# Shaping a nanobody against a calponin-homology domain

A lone tyrosine marks one side of this binding site, near a group of aspartates and a stretch of helical surface rich in leucine. The target is a calponin-homology (CH) domain-containing protein from Euteleostomi, and the binder is a nanobody. Every structure and every change in binding described here is computed, and none is measured.

Target sequence: MRLTDKTISTSLPVVDLIDAIQPGSINYDLVKTGSLSDEDKHENAKYAVSMARRIGARVYALPDDLVEVKPKMVMTVFACLMGRGMKV

Starting nanobody: QVQLAETGGGLVQPGGARTLSCAASESNFIILLMGWYRQAPGKPRELVAEILRRKGTNYGDSLKGRFTISRDNAANTVNLQMNNLAPEDTALYYCNAGALFNLDLDHYWGQGTQVTVSS

Structure prediction before any mutation:
């Protein structure tokens, strides 16, 4: 079982990375966890993309790119966040 | 590289409890996901539990609430509390870390620690 794709589709790794780069930037009350519906995943993805942009990452991936785990788009999101130069 | 060191395996009586521990060392990595998998002889490897950096846990379907995963981000450790162990829990338990390296989210595995529930 590949947990990476299932986990990435929740956008939780992206949200956690944003918080690691800029601590306190994520309001975890807005982040859905547990058994997520497709709507929950989409809401998480919208929040993740919005917050990535707010901390200065030049992300043009769409929320659906994260939910559907489109490989190149997911990689660009991680690359943009790492390009912020923040160390954890 | 992410290196994973598992401890806590061994022989346990049915109904007993055991805590597995895994410490990650890292250089130039961000560890986003840590967890435990297990593999019994003749069976495929299966998820036991996984935990994200801040929020989010996921458990394998067959555990029926007997196992609890927790994580200490400052120490880069993940723990698995196993309660009410039964012979079907006998397996090699592997620590797993999902870490970002060279723009890829890769999985890193420990060598495994054996848990044997004797009858």
């Amino acid at each position: 079982m590949r947990l990476t794709d299932k986990t990435i589709s929740t956008s939780l790794p992206v949200v956690d990375l944003i918080d690691a780069i800029q601590p306190g930037s994520i309001n975890y009350d807005l982040v859905k966890t547990g058994s997520l519906s497709d709507e929950d995943k989409h809401e998480n993805a919208k929040y993740a993309v919005s917050m990535a942009r707010r901390i200065g990452a030049r992300v043009y991936a769409l929320p659906d790119d994260l939910v559907e785990v489109k490989p190149k788009m997911v990689m660009t999101v991680f690359a943009c966040l790492m390009g912020r130069g923040m160390k954890v | 590289q992410v290196q994973l060191a598992e401890t806590g395996g061994g022989l346990v009586q049915p109904g007993g409890a055991r805590t597995l521990s895994c410490a990650a060392s890292e250089s130039n990595f961000i560890i986003l996901l840590m967890g435990w998998y297990r593999q019994a002889p003749g069976k495929p490897r299966e998820l036991v539990a996984e935990i994200l950096r801040r929020k989010g846990t996921n458990y394998g379907d067959s555990l029926k609430g007997r196992f609890t995963i927790s994580r200490d981000n400052a120490a880069n450790t993940v723990n698995l509390q196993m309660n009410n162990l039964a012979p079907e829990d006998t397996a090699l338990y592997y620590c797993n870390a999902g870490a970002l390296f060279n723009l890829d989210l890769d999985h890193y595995w420990g060598q495994g620690t054996q848990v044997t529930v004797s009858s």

Residues are numbered sequentially along each chain, without an antibody numbering scheme. All replacements are in the nanobody, whose binding loops are CDR1, CDR2 and CDR3. Each design is built from, and compared with, the incumbent: the best design so far.

## Leucine 52 to glycine

Would replacing leucine 52 with glycine hurt the binder's grip? Yes, it is predicted to weaken binding. Leu52, in CDR2, rests against the target's Leu12. Glycine has no side chain to cover that nonpolar surface, and the complex can no longer be modelled with confidence.

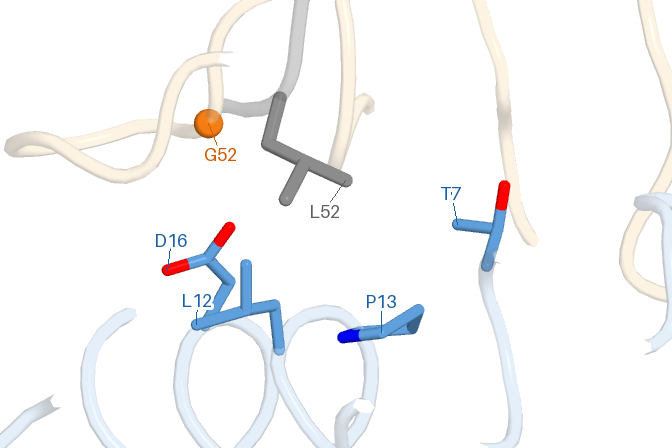
Leucine 52 to glycine near target Thr7, Leu12, Pro13 and Asp16, with the old side chain gray, the new one orange and target residues blue. Throughout, dashed lines are the polar contacts of just the one model drawn; only those that persist from model to model count as bonds in the text.

## Lysine 55 to methionine, asparagine 58 to tryptophan

How is predicted binding affected by lysine 55 to methionine with asparagine 58 to tryptophan? It isn't, really. In CDR2, Lys55 hydrogen-bonds to the backbone of target Tyr28 and lies against Tyr28 and Thr33, while Asn58 grazes target Lys6. The new complex has no reliable geometry, so contacts cannot explain the tie. The incumbent stays.

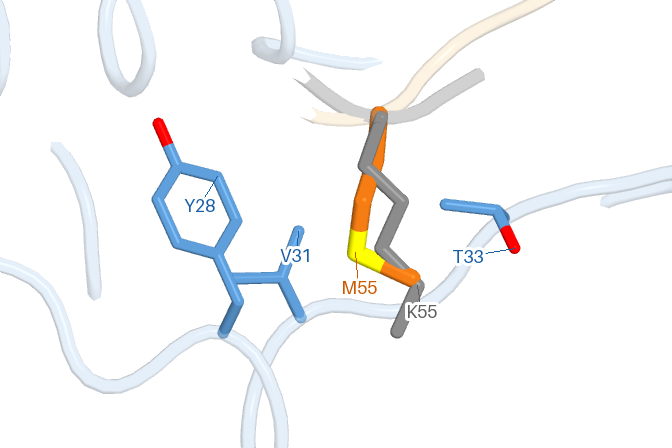
Lysine 55 to methionine near target Tyr28, Val31 and Thr33.

## Histidine 107 to glutamine

Does histidine 107 to glutamine weaken or strengthen the association? Neither, in the prediction. His107, in CDR3, only brushes target Thr4, whereas glutamine lies against target Met1 and Arg2 and hydrogen-bonds to their backbone. Bonds to an exposed chain end may offer little over bonds to water. Histidine is kept.

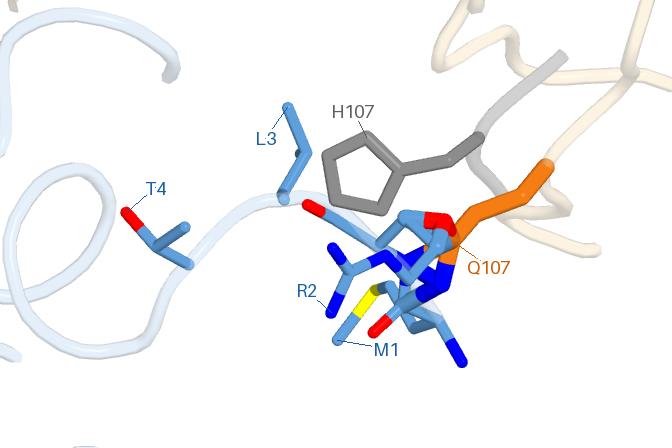
Histidine 107 to glutamine near target Met1, Arg2, Leu3 and Thr4.

## Leucine 52 to tyrosine

Would leucine 52 to tyrosine loosen the binder's hold? No, it is predicted to improve it greatly. Tyrosine meets target Leu12 just as leucine does, but its broad ring probably covers the surface more fully. Elsewhere, the binder's Lys55 gains a hydrogen bond to the backbone of target Val31, and framework residue Trp109 reaches target Leu3. This design becomes the incumbent.

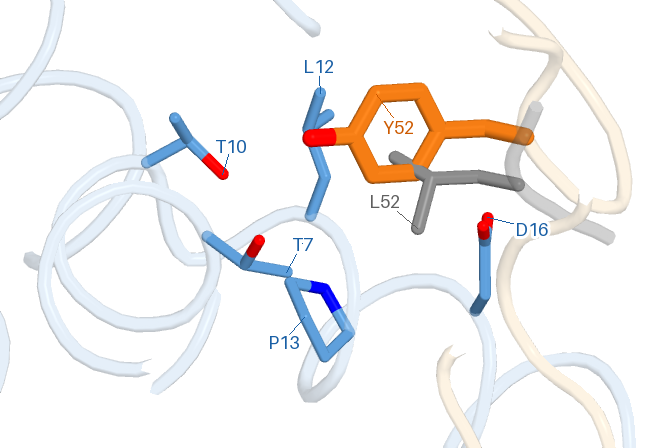
Leucine 52 to tyrosine near target Thr7, Thr10, Leu12, Pro13 and Asp16.

## Leucine 103 to glycine

What does leucine 103 to glycine do to predicted binding? It weakens it. Leu103, in CDR3, covers a nonpolar helical patch formed by target Phe78, Ala79 and Met82. Glycine merely skims target Met75 and Phe78, and the binder's Leu105 shifts from target Ile8 to Leu3. Uncovering the patch is the likely cost.

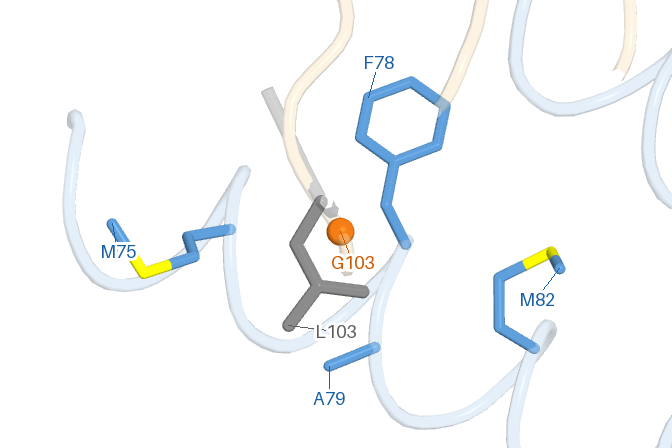
Leucine 103 to glycine near target Met75, Phe78, Ala79 and Met82.

## Histidine 107 to leucine

Is the association weaker or stronger with histidine 107 changed to leucine? Weaker, by the prediction. In the present incumbent, His107 touches target Leu3 and hydrogen-bonds to Thr7. Leucine contacts target Met1, Arg2 and Leu3 and forms a backbone-to-backbone bond with Met1, but its side chain cannot bond to Thr7. Since glutamine is tolerated, this position may prefer a polar group.

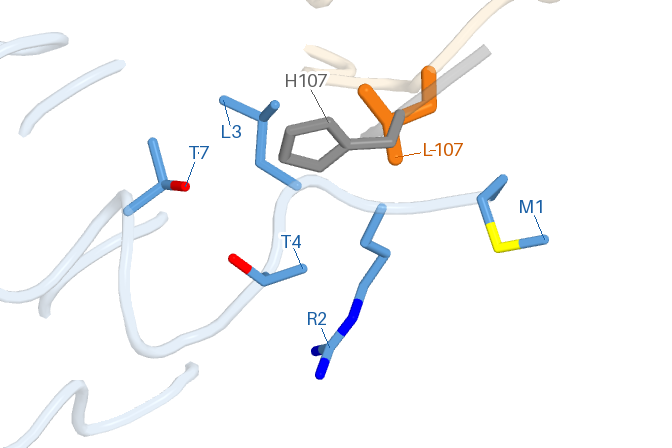
Histidine 107 to leucine near target Met1, Arg2, Leu3, Thr4 and Thr7.

## Arginine 53 to histidine

Would arginine 53 to histidine hurt the binder's grip? Yes, the predicted loss is large. Arg53, in CDR2, lies along target Asp16 and bonds to it through its own backbone. With histidine, the binder's placement becomes uncertain. A long, positive side chain plausibly suits this acidic surface better than a short, mostly neutral ring.

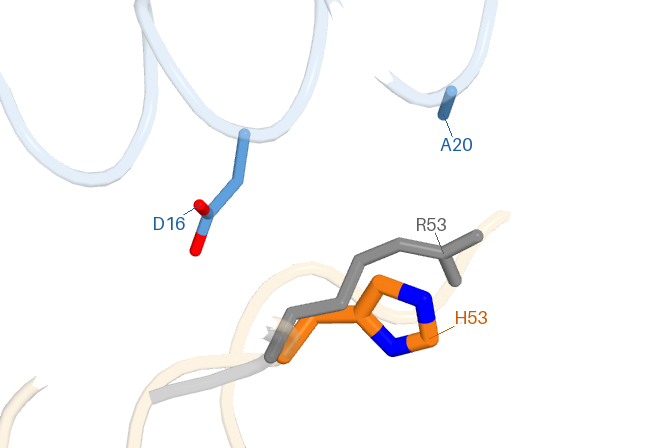
Arginine 53 to histidine near target Asp16 and Ala20.

## Glycine 98 to leucine, leucine 100 to isoleucine

How does predicted binding respond to glycine 98 to leucine with leucine 100 to isoleucine, both in CDR3? Negatively. Gly98 has no lasting contact, and leucine there reaches target Pro13. Position 100 keeps target Met82 but trades Phe78 for Leu17. Meanwhile, the binder's Leu103 loses target Ala79, and its Leu105 loses Ile8. The loop seems to fit less well, though either replacement could be responsible.

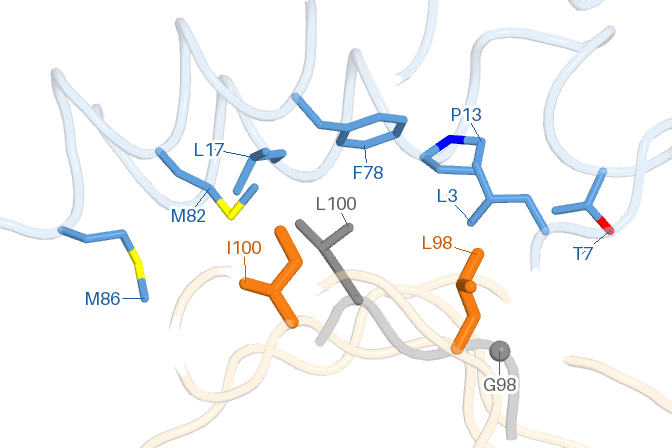
Leucine 100 to isoleucine and glycine 98 to leucine near target Pro13, Leu17, Phe78 and Met82.

## Leucine 100 to glycine

Does leucine 100 to glycine weaken or strengthen the association? It is predicted to weaken it sharply. Leu100 sits against target Phe78 and Met82, while glycine keeps only a faint touch on Met82. The binder's Ile30 and Leu103 also lose Met82, which suggests that Leu100 supports a whole nonpolar cluster.

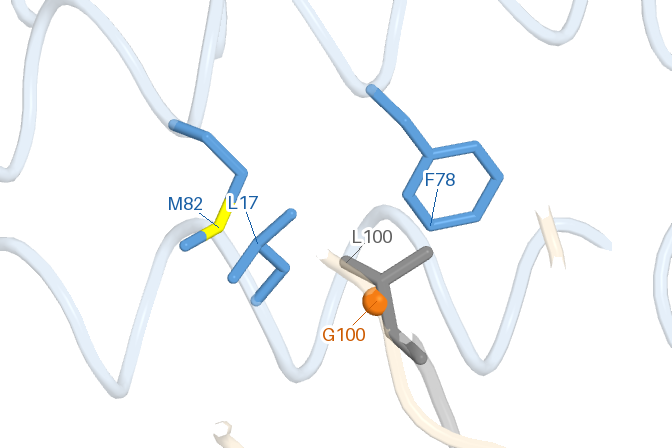
Leucine 100 to glycine near target Leu17, Phe78 and Met82.

## Tyrosine 52 to serine

Would tyrosine 52 to serine cost the binder some grip? Yes, a great deal of it, in the prediction. Serine keeps a hydroxyl but lacks the ring that covers target Leu12, and no dependable binding geometry emerges. Taken with glycine and leucine, this points to nonpolar bulk as the need at position 52.

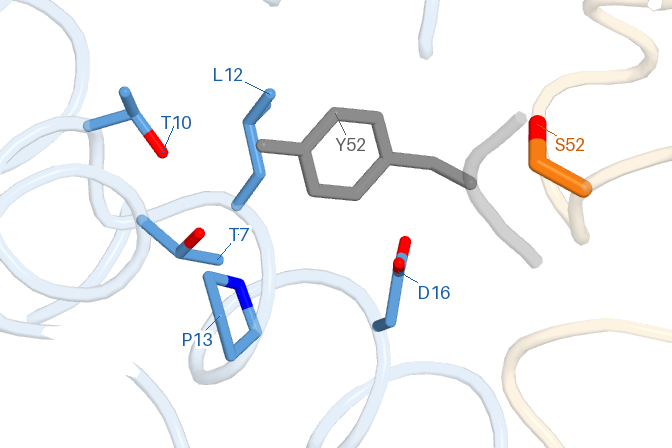
Tyrosine 52 to serine near target Thr7, Thr10, Leu12, Pro13 and Asp16.

## Phenylalanine 29 to serine, arginine 54 to lysine

How is predicted binding affected by phenylalanine 29 to serine with arginine 54 to lysine? Positively. Position 29, in CDR1, has no persistent target contact before or after. In CDR2, Lys54 preserves arginine's salt bridge to target Asp19 and its contact with Tyr28. The binder's Leu105 newly touches target Thr4 and bonds to it through its backbone. Neither replacement can be credited alone, and both enter the new incumbent.

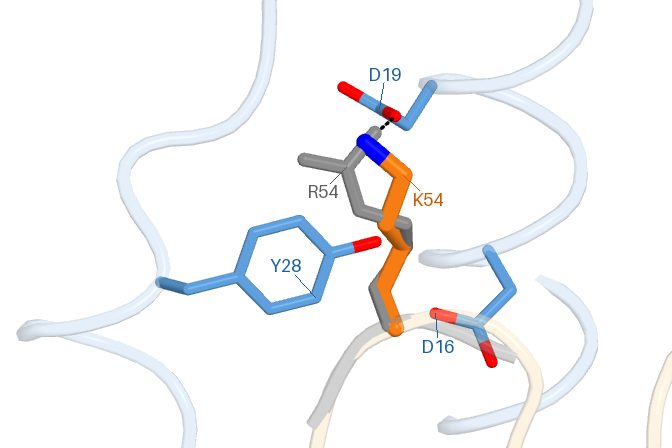
Arginine 54 to lysine near target Asp16, Asp19 and Tyr28.

## Isoleucine 30 to arginine, leucine 105 to tyrosine

Do isoleucine 30 to arginine and leucine 105 to tyrosine weaken or strengthen the association? Together they are predicted to weaken it. Ile30, in CDR1, leans on target Met82, which arginine scarcely reaches. In CDR3, Tyr105 keeps leucine's contacts with target Thr4, Ile8, Pro13 and Phe78 and adds a hydrogen bond to Thr7, but loses the backbone bonds to Arg2 and Thr4. The binder's Asp104 also loses a salt bridge to target Arg2. A charge beside the nonpolar patch may be unwelcome, but the two effects cannot be separated.

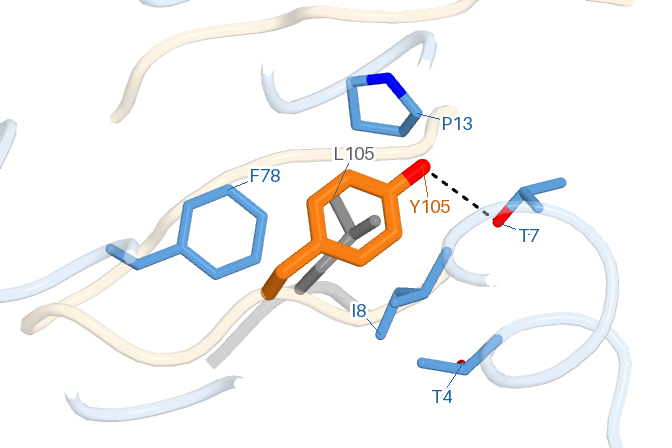
Leucine 105 to tyrosine near target Thr4, Thr7, Ile8, Pro13 and Phe78.

## Lysine 54 to leucine

Would lysine 54 to leucine hurt the binder's grip? No, predicted binding holds steady. Leucine gives up the salt bridge to target Asp19 but lies against both Asp19 and Tyr28. The binder's Lys55 loses its bonds to the target backbone, while its Thr57 gains one to target Gly34 and its Tyr52 reaches Pro13. These changes may offset each other, so the salt bridge appears dispensable. Lysine stays.

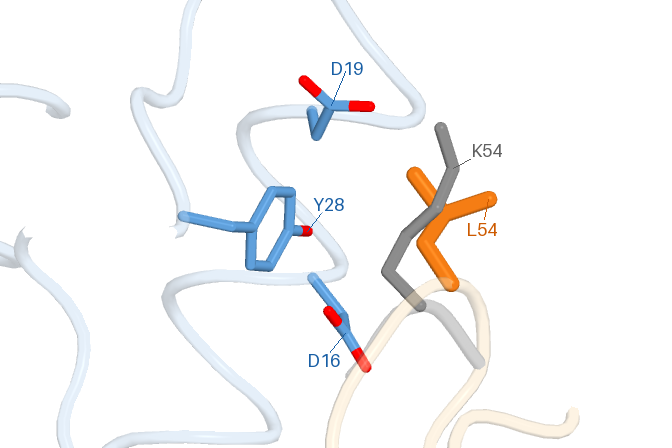
Lysine 54 to leucine near target Asp16, Asp19 and Tyr28.

## Lysine 55 to threonine

What happens to predicted binding with lysine 55 to threonine? It declines. Lys55 extends to the backbone of target Tyr28 and Val31 and lies against Thr33. The shorter threonine keeps touching Tyr28 but otherwise settles by target Leu12 and Asp16, hydrogen-bonding to the latter. Reach may matter more than charge, given the earlier tie with long, neutral methionine, although that design is uncertain and carries a second replacement.

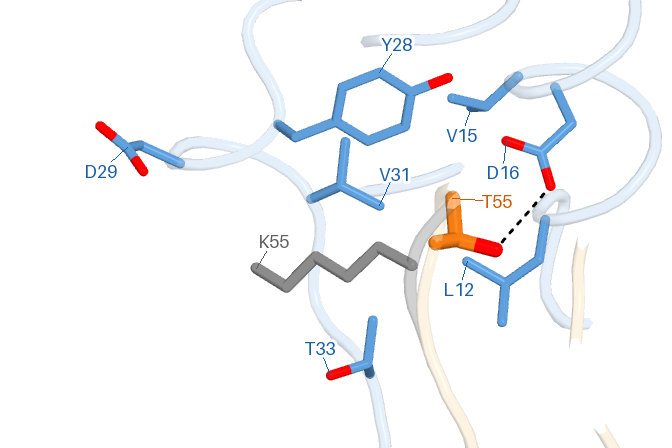
Lysine 55 to threonine near target Leu12, Asp16, Tyr28, Val31 and Thr33.

## Asparagine 58 to leucine

Does asparagine 58 to leucine weaken or strengthen the association? It is predicted to strengthen it. Asn58 now hovers at the edge of target Gly34 and Ser35, and leucine settles against both. Their small side chains presumably let it approach the loop closely. The binder's Tyr37, in the framework, gains target Leu3, its Tyr52 gains Pro13, and its His107 bonds to Thr7, though Asp104 and Leu105 lose polar links near the start of the target chain. This design becomes the incumbent.

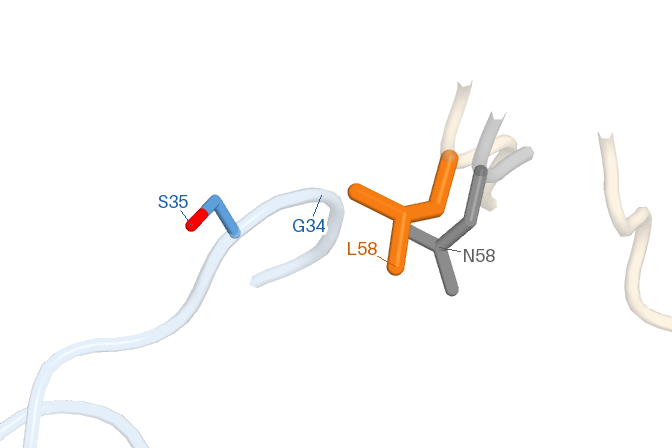
Asparagine 58 to leucine near target Gly34 and Ser35.

## Leucine 33 to arginine, lysine 55 to arginine

Would leucine 33 to arginine with lysine 55 to arginine hurt the binder's grip? Yes, severely, according to the prediction. Position 33, in CDR1, still touches target Thr7 and adds a salt bridge to Asp5. Arg55 forms another with target Asp29, but loses lysine's backbone bonds and its contact with Thr33. The binder's Tyr37 and His107 both leave target Leu3, and His107 loses its bond to Thr7. The new charge pairs apparently fail to repay the disturbed fit.

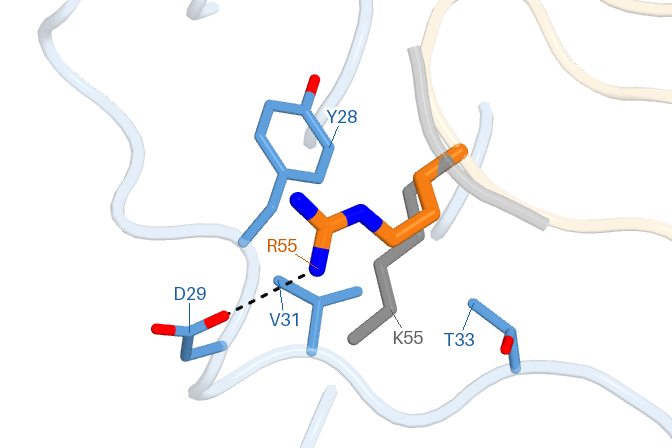
Lysine 55 to arginine near target Tyr28, Asp29, Val31 and Thr33.

## Glycine 56 to tyrosine, histidine 107 to phenylalanine

How is predicted binding affected by glycine 56 to tyrosine with histidine 107 to phenylalanine? Very negatively. Gly56, in CDR2, just skirts target Thr33, while His107 nestles among target Leu3, Thr4 and Thr7. The new complex cannot be placed reliably. Tyrosine may crowd the target loop, and phenylalanine cannot keep the hydrogen bond to Thr7, but each one's share is unknown.

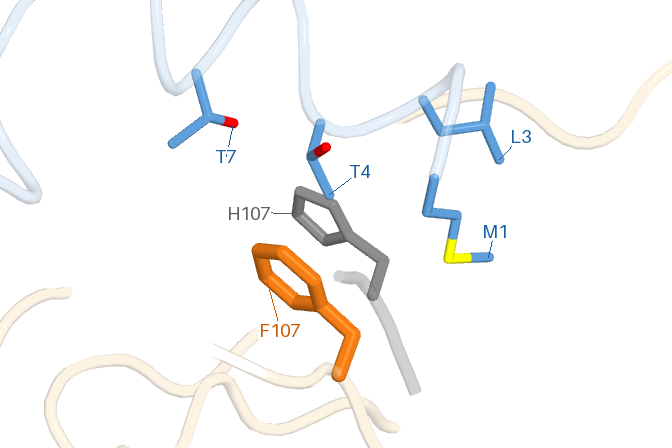
Histidine 107 to phenylalanine near target Met1, Leu3, Thr4 and Thr7.

## Leucine 32 to phenylalanine, leucine 58 to phenylalanine

Is the association weaker or stronger with leucine 32 and leucine 58 both changed to phenylalanine? Much weaker, as modelled. Position 32, in CDR1, keeps target Pro13 but exchanges Leu17 for Thr7. Phe58 keeps target Gly34 and loses Ser35. The binder's Arg53 also rearranges, giving up its original hold on target Asp16 and forming a salt bridge with Asp19. One or both rings probably fit less well than leucine.

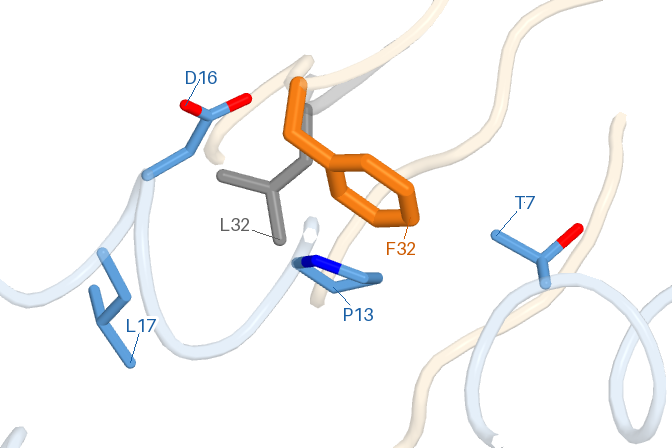
Leucine 32 to phenylalanine near target Thr7, Pro13, Asp16 and Leu17.

## Leucine 58 to isoleucine

Would leucine 58 to isoleucine loosen the binder's hold? Yes, it is predicted to weaken binding. Isoleucine touches target Gly34 but misses Ser35, and the binder's His107 no longer rests against target Thr7. The two side chains are equal in size, so isoleucine's branching nearer the backbone is the likely difference. Leucine stays.

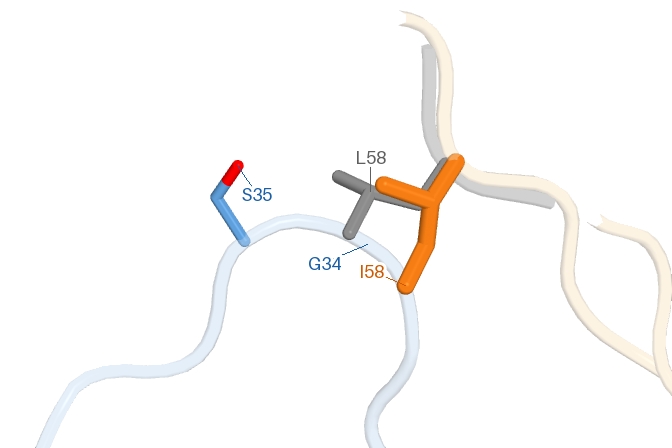
Leucine 58 to isoleucine near target Gly34 and Ser35.

## What this target wants from a binder

The best design carries phenylalanine 29 to serine, leucine 52 to tyrosine, arginine 54 to lysine and asparagine 58 to leucine. It is predicted to bind far better than the starting nanobody, and its interface is modelled with confidence.

Final nanobody: QVQLAETGGGLVQPGGARTLSCAASESNSIILLMGWYRQAPGKPRELVAEIYRKKGTLYGDSLKGRFTISRDNAANTVNLQMNNLAPEDTALYYCNAGALFNLDLDHYWGQGTQVTVSS

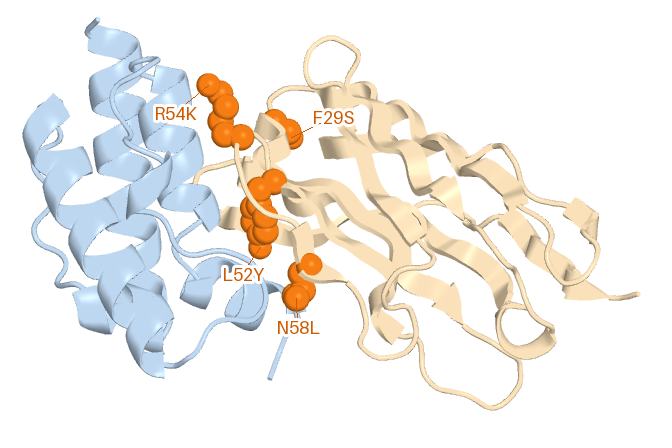
The whole final complex, with the target pale blue, the binder pale orange and the side chains that differ from the start as orange spheres.

The predictions favor nonpolar cover on the target's helices. That means a large ring at binder position 52, over target Leu12 and Pro13, and leucines at binder positions 100 and 103, over target Phe78, Ala79 and Met82. The binder's Ile30, Leu32 and Leu105 extend this cover, though none is tested alone.

Around the edge, they favor the binder's Arg53 along target Asp16, a long side chain such as Lys55 reaching the target's Tyr28 and Val31, and Leu58 against target Gly34 and Ser35. Binder position 107 does best with a polar residue, while position 54 accepts either lysine or leucine.

They disfavor small residues at binder positions 52, 100 and 103, histidine at 53, threonine at 55 and isoleucine at 58. The paired arginine and paired aromatic replacements at 33 and 55, 56 and 107, and 32 and 58 also fare poorly. An added salt bridge or hydrogen bond is no assurance of better predicted binding when the surrounding fit suffers.